The nanobody covers a patch of a bacterial DUF5615 domain-containing protein where several loops meet short stretches of helix and strand, a surface that mixes charged side chains with exposed backbone. Nothing here has been made or assayed; every structure and binding effect is a prediction.

Target sequence: MRILLDENVDRRLKRDFTGGHEVVTVAEAGWVGKSNGEFLKLAEREFDVLLSTDKGIPHQQNLSGFDLTVLLLRARSNAYEDLAPLMDEVNAALESVESGTVVRISSDR

Starting nanobody: QVQLVESGGGLVQAGDSLRLACAASGISIRYYSMGWFRQAPGKEREYIARIKRSGAFKYYADSVKGRYTISRDNAKNTAYLQMNSLKPEDTANYYCAAAEGGGKDLPEEEYDYWGQGTQVTVSS

Co-folded model of the target and the binder:
Amino acid sequence: MRILLDENVDRRLKRDFTGGHEVVTVAEAGWVGKSNGEFLKLAEREFDVLLSTDKGIPHQQNLSGFDLTVLLLRARSNAYEDLAPLMDEVNAALESVESGTVVRISSDR
Amino acid sequence: QVQLVESGGGLVQAGDSLRLACAASGISIRYYSMGWFRQAPGKEREYIARIKRSGAFKYYADSVKGRYTISRDNAKNTAYLQMNSLKPEDTANYYCAAAEGGGKDLPEEEYDYWGQGTQVTVSS
């Protein structure tokens, strides 16, 4: 699959993906500064999964009509050290994604 | 010029399987969603299946769900429809189509290119 890392997701997470996915950052795609509506329309064309920490995405957009899965990470902070422990659960979720859904993955701590 | 050429149709008996292929030229299907439609005599064209350009998401009409499998091979520039457990009501002319647009519900009008069709006839 092609996976897009949202702007605030640490690019070092690329190395923690398994399963041979293609992982691209928002900066590499050239999409810095887009509104959430514009961004999601671009993302659904070129990507299958958006990995994000922006809790506003599911509140601002009806994702059920998008040809895209959003993985929404919630940790103590957006620092790599706080997000990286979630990557086992991210990799497991990537085995059975469904379009038009939001999958919430959070740290208990 | 863009061409989509379907192949693999024919006459088979109920319960048989067929694999349709849609070979593209003039475009790279890696940039397109690929869809299959069918039209029986005297009926409107019916959506059957669609596969996202990446291959990650596949969609099926309820009438074929569980019996048909859509796939793509971007290296061969070809889309496929595996049809299992065929029934006489599956008899139709089958069309492949390509769409540049995205979205979960992609209406027929959004498909930019169409094949000529391949006939599938299922006898009882």

Numbering runs sequentially along each chain, without an antibody scheme. Every substitution is made in the binder, on the best design so far, called the incumbent.

Q: Does the K104S design still hold onto the target as well as before?

A: No, it is predicted to hold on less well. In CDR3, K104 rests against target G65, and their backbones share a hydrogen bond. Serine could make that bond too, yet no reliable pose emerges, so the long, positive side chain probably matters.

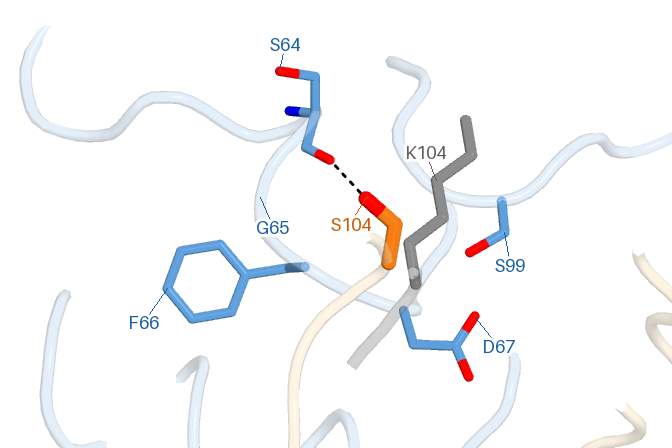
K104S near target G65 and D67, with the old side chain gray, the new one orange and target residues blue. Only one of the repeated predictions is pictured each time, with dashes for its possible hydrogen bonds; the text follows the consensus of the predictions, so the two can differ.

Q: Do R53K, F57E and G103E reduce binding to the target?

A: Yes, predicted binding falls, and the pose becomes uncertain. In CDR2, lysine preserves the positive charge that R53 holds near target R45. Glutamate replaces the F57 ring beside target D48, D67 and E98, and another arrives at 103, near target E44. Repulsion between acids is a plausible cause.

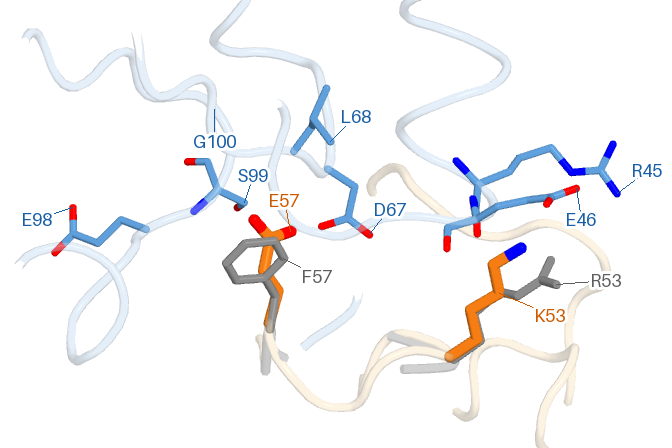
F57E and R53K, laid onto the incumbent's pose, near target R45, D67 and E98.

Q: Will R50G, E100V and G102S let the binder engage the target more strongly?

A: No, less strongly, in a prediction that settles on no pose. Binder R50 pairs with target D67 and binder E100 with target R45, and neither replacement can form a salt bridge. G102 only grazes target E44. The individual costs cannot be separated.

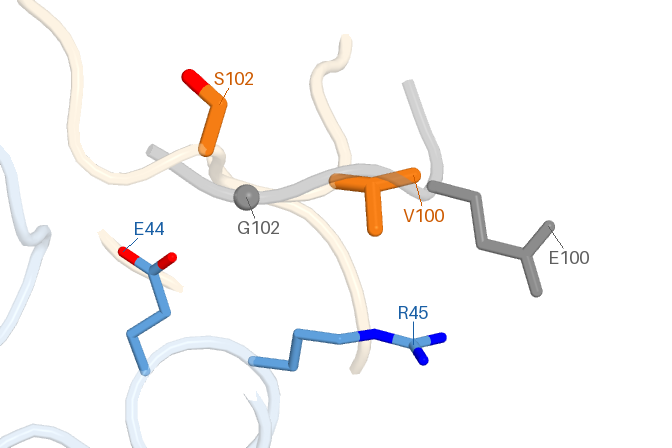
G102S and E100V near target E44 and R45.

Q: With A99N, D105G and E109D, does the binder keep its hold?

A: Yes, it is predicted to hold about as well, and the incumbent stays. These CDR3 positions make no steady target contact before or after. Elsewhere, binder Y59 lets go of target D67 and S99, binder K104 settles against both, and binder G103 gains a backbone hydrogen bond to target E44.

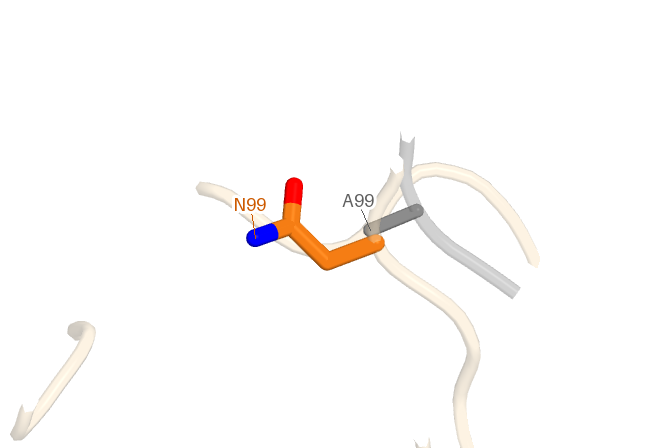
A99N, with no target residue close enough to draw.

Q: Do K52L, A56L and F57N weaken binding?

A: Yes, modelled binding weakens. K52 forms a salt bridge with target D48 and hydrogen bonds to the backbone of target E44, F47 and D67, which leucine's side chain cannot do. The design also adds bulk where A56 meets target M1 and D48, and removes the F57 ring. It has no dependable pose.

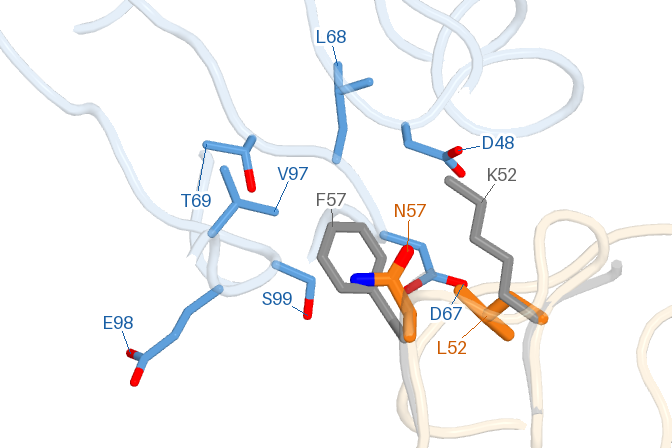
F57N and K52L, laid onto the incumbent's pose, near target D48, D67 and V97.

Q: Will Y59R, G103S and K104W strengthen engagement?

A: No, weaker engagement is expected, with the binder's placement unresolved. Arginine replaces the CDR2 tyrosine that hydrogen-bonds to target D67 and S99, while CDR3 loses a flexible glycine and the lysine beside target G65. Since K104S hurts alone, losing that lysine is a reasonable suspect.

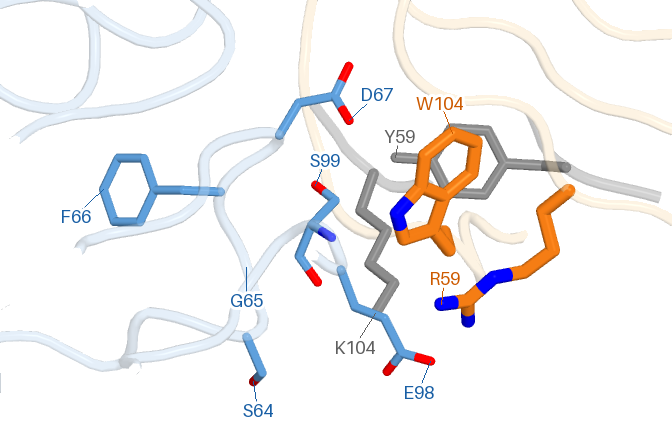
K104W and Y59R near target G65, D67 and S99.

Q: Does the design with R30S, A56L and G103P hold on as well as the incumbent?

A: No, its computed hold is poorer and its pose unclear. R30, in CDR1, has no steady target contact to lose. Leucine may crowd target M1 and D48 where A56 fits, and proline may distort CDR3 where G103 skims the target.

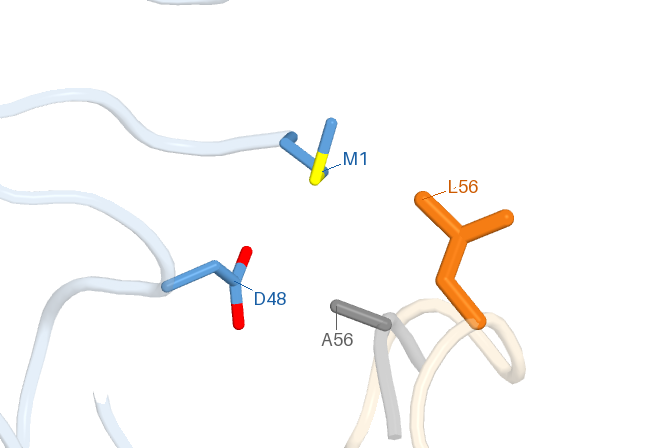
A56L near target M1 and D48.

Q: Do G102N, G103P and K104Q reduce binding?

A: Yes, the prediction is for reduced binding, without a trustworthy pose. This stretch of CDR3 runs past target E44, G65 and D67. Replacing both glycines restricts how it bends, and glutamine lacks lysine's charge; either could contribute.

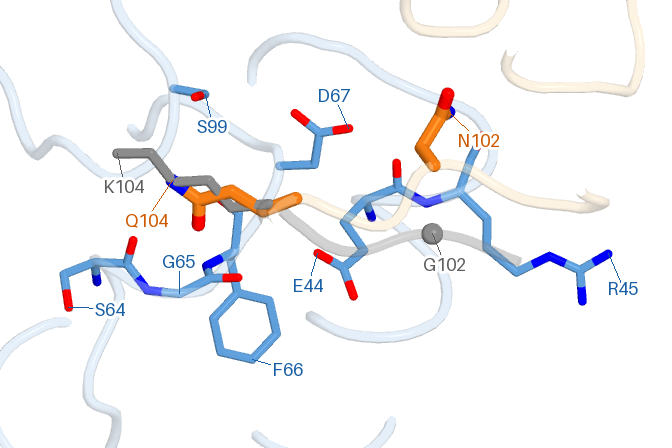
K104Q and G102N, laid onto the incumbent's pose, near target E44, G65 and D67.

Q: Will A56P, G102D and G103F make the binder engage more strongly?

A: No, less strongly, according to a prediction that cannot place it reliably. Proline constrains CDR2 beside target M1 and D48, aspartate brings like charge toward target E44, and phenylalanine needs far more room than G103.

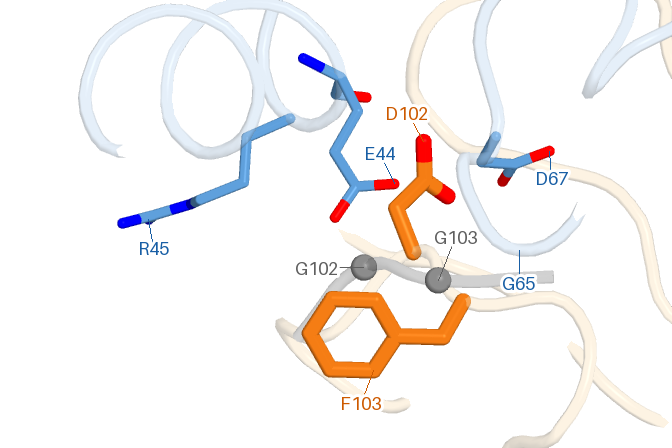
G103F and G102D, laid onto the incumbent's pose, near target E44, G65 and D67.

Q: With S54K, F57S and G103R, does the binder hold on as well as before?

A: No, it is expected to hold less well, and no clear pose appears. Lysine replaces the short S54, which hydrogen-bonds to target D48, and serine cannot cover target V97, E98 and S99 as F57 does. Adding positive charge near acids, here and at 103, apparently does not compensate.

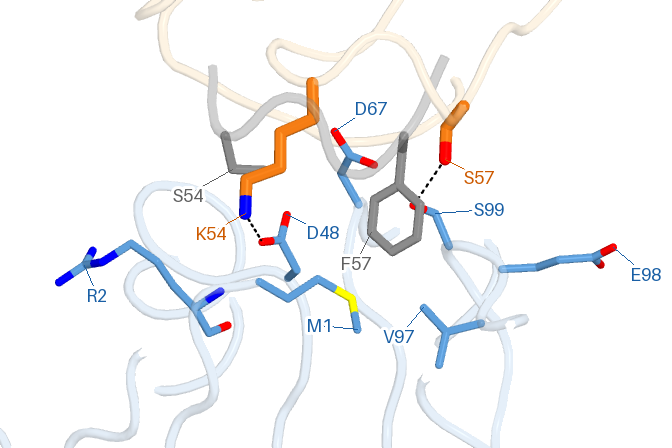
F57S and S54K near target D48, D67 and V97.

Q: Does Y59L reduce binding?

A: No, it increases predicted binding, and this design becomes the incumbent. Leucine gives up tyrosine's hydrogen bonds to target D67 and S99 and makes no steady contact. Binder K104 now lies against those residues, and the G103 backbone bonds to target E44. Removing the ring may make room for CDR3, but the A99N, D105G and E109D design shows the same shift without improving, so contacts are an incomplete explanation.

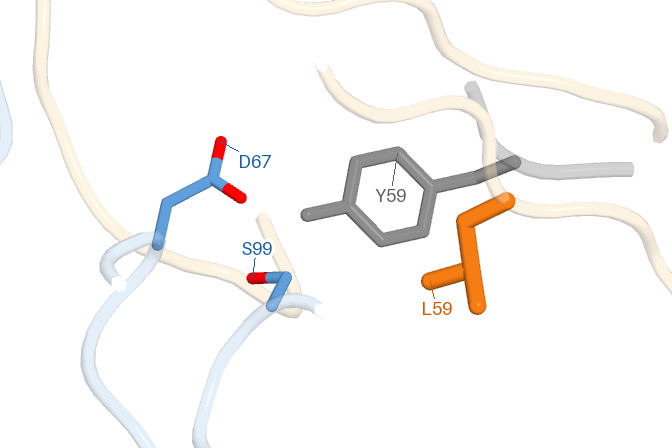
Y59L near target D67 and S99.

Q: Will S54H, F57Y and G103L strengthen engagement?

A: No, computed engagement is far weaker, with no settled pose. Every side chain grows: at 54, which bonds to target D48; at 57, whose ring now also reaches target L68; and at 103, whose backbone bonds to target E44. Crowding is a possible cause.

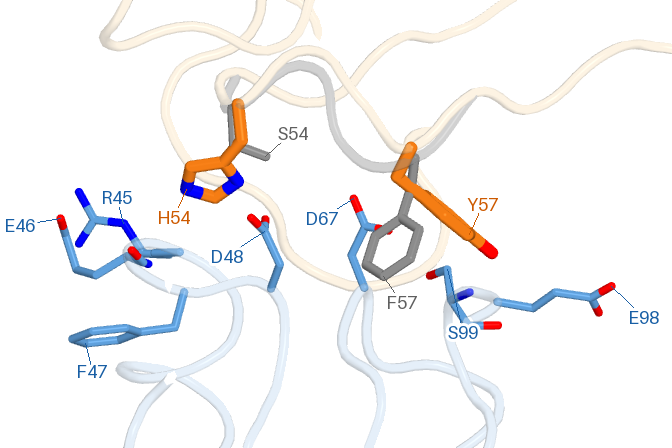
F57Y and S54H, laid onto the incumbent's pose, near target D48, D67 and E98.

Q: Does the design with R53N, L59N and G102H keep its hold on the target?

A: Yes, and it is predicted to hold better, making it the incumbent. N53 trades like-charge proximity to target R45 for a hydrogen bond to that residue's backbone. H102 lies against target E44 and R45, which glycine only brushes, while position 59 stays free of steady contact. These gains seem to outweigh lost contacts between binder F57, G103 and K104 and target L68, E44 and D67, respectively, though no substitution is isolated.

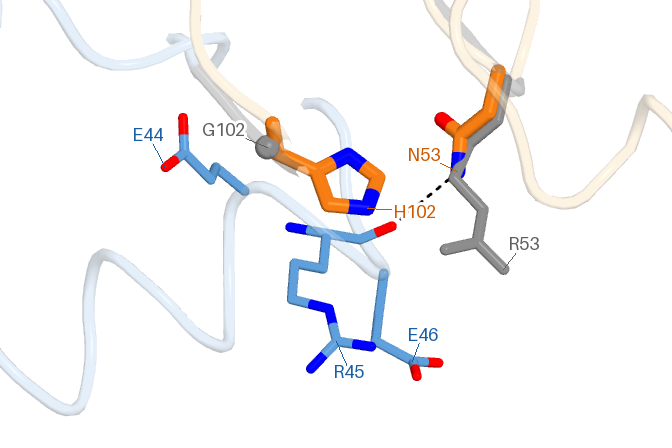
G102H and R53N near target E44, R45 and E46.

Q: Do A99S, D105V and P107K reduce binding?

A: No, modelled binding increases, and the incumbent takes on all three. None of these positions steadily touches the target before or after, so they may act by reshaping CDR3. Binder H102 leaves target R45, nestles against K41 and F66, and hydrogen-bonds to E44. Binder K104 loses its backbone bond with target G65.

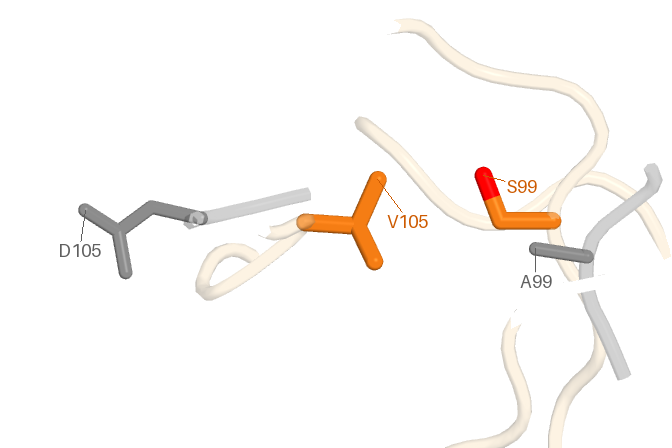
A99S and D105V, with no target residue close enough to draw.

Q: Will S33N, S54R and F57I let the binder engage more strongly?

A: No, far less strongly, in a prediction that leaves the pose in doubt. S33, in CDR1, only just reaches target D67. Arginine is much longer than the serine bonded to target D48, and branched isoleucine keeps F57's hydrophobicity without its flat face, so shape may matter at both sites.

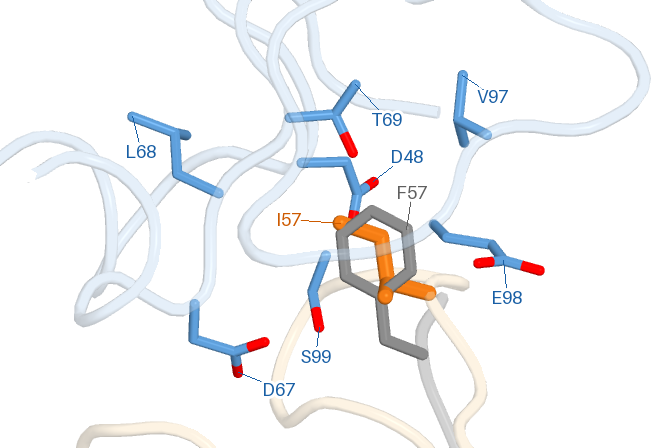
F57I near target D48, D67 and V97.

Q: With N53R, H102G and V105D, does the binder hold on as well as before?

A: No, its predicted hold is far poorer. Each substitution restores a starting residue. R53 again faces the like charge of target R45, G102 loses histidine's fit against target K41, E44 and F66, and position 105 still makes no steady contact. Binder R50 also loses a hydrogen bond to target S99. Binder K104 regains contacts with target G65 and D67, apparently too little to compensate.

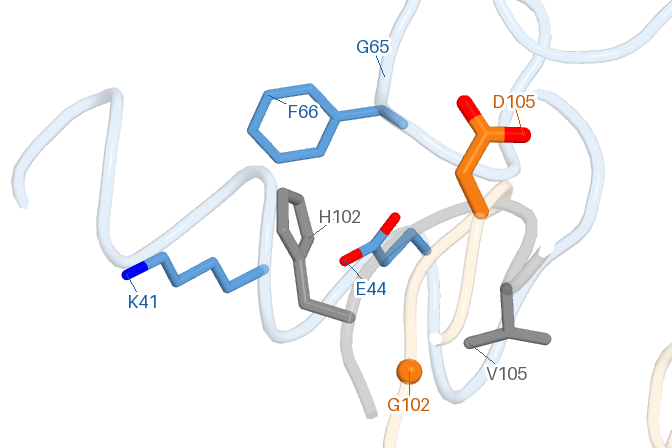
H102G and V105D, with target K41, E44, G65 and F66.

The best design overall carries R53N, Y59N, A99S, G102H, D105V and P107K. It is predicted to bind far better than the start, with a confidently modelled interface.

Final nanobody: QVQLVESGGGLVQAGDSLRLACAASGISIRYYSMGWFRQAPGKEREYIARIKNSGAFKNYADSVKGRYTISRDNAKNTAYLQMNSLKPEDTANYYCAASEGHGKVLKEEEYDYWGQGTQVTVSS

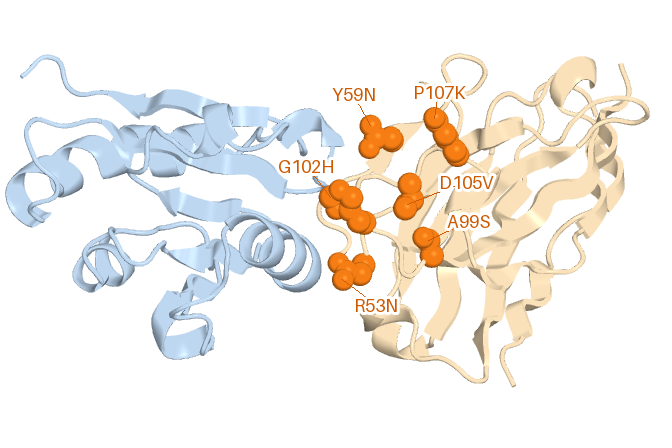
The final complex, with the target pale blue, the binder pale orange and side chains that differ from the start as orange spheres.

For this target, the predictions favor a CDR2 that answers acids and exposed backbone. Binder R50 pairs with target D67, K52 pairs with D48 and bonds to nearby backbone, and the small S54 and A56 fit against D48. F57 spreads a flat ring from those acids to target V97, E98 and S99. A neutral hydrogen-bonding residue suits binder position 53, beside target R45, and position 59 does better with leucine or asparagine than with tyrosine.

In CDR3, they favor histidine at 102 against target K41, E44 and F66, glycine at 103, and lysine at 104, which ends up bonded to the backbone of target S99. Positions that make no contact can still matter, perhaps by positioning this loop.

They disfavor positive charge facing target R45, added acids near its acidic residues, bulk at binder positions 54 and 56, and replacing binder F57, G103 or K104. Only the warning about K104 rests on a lone substitution; the others are inferred from combinations.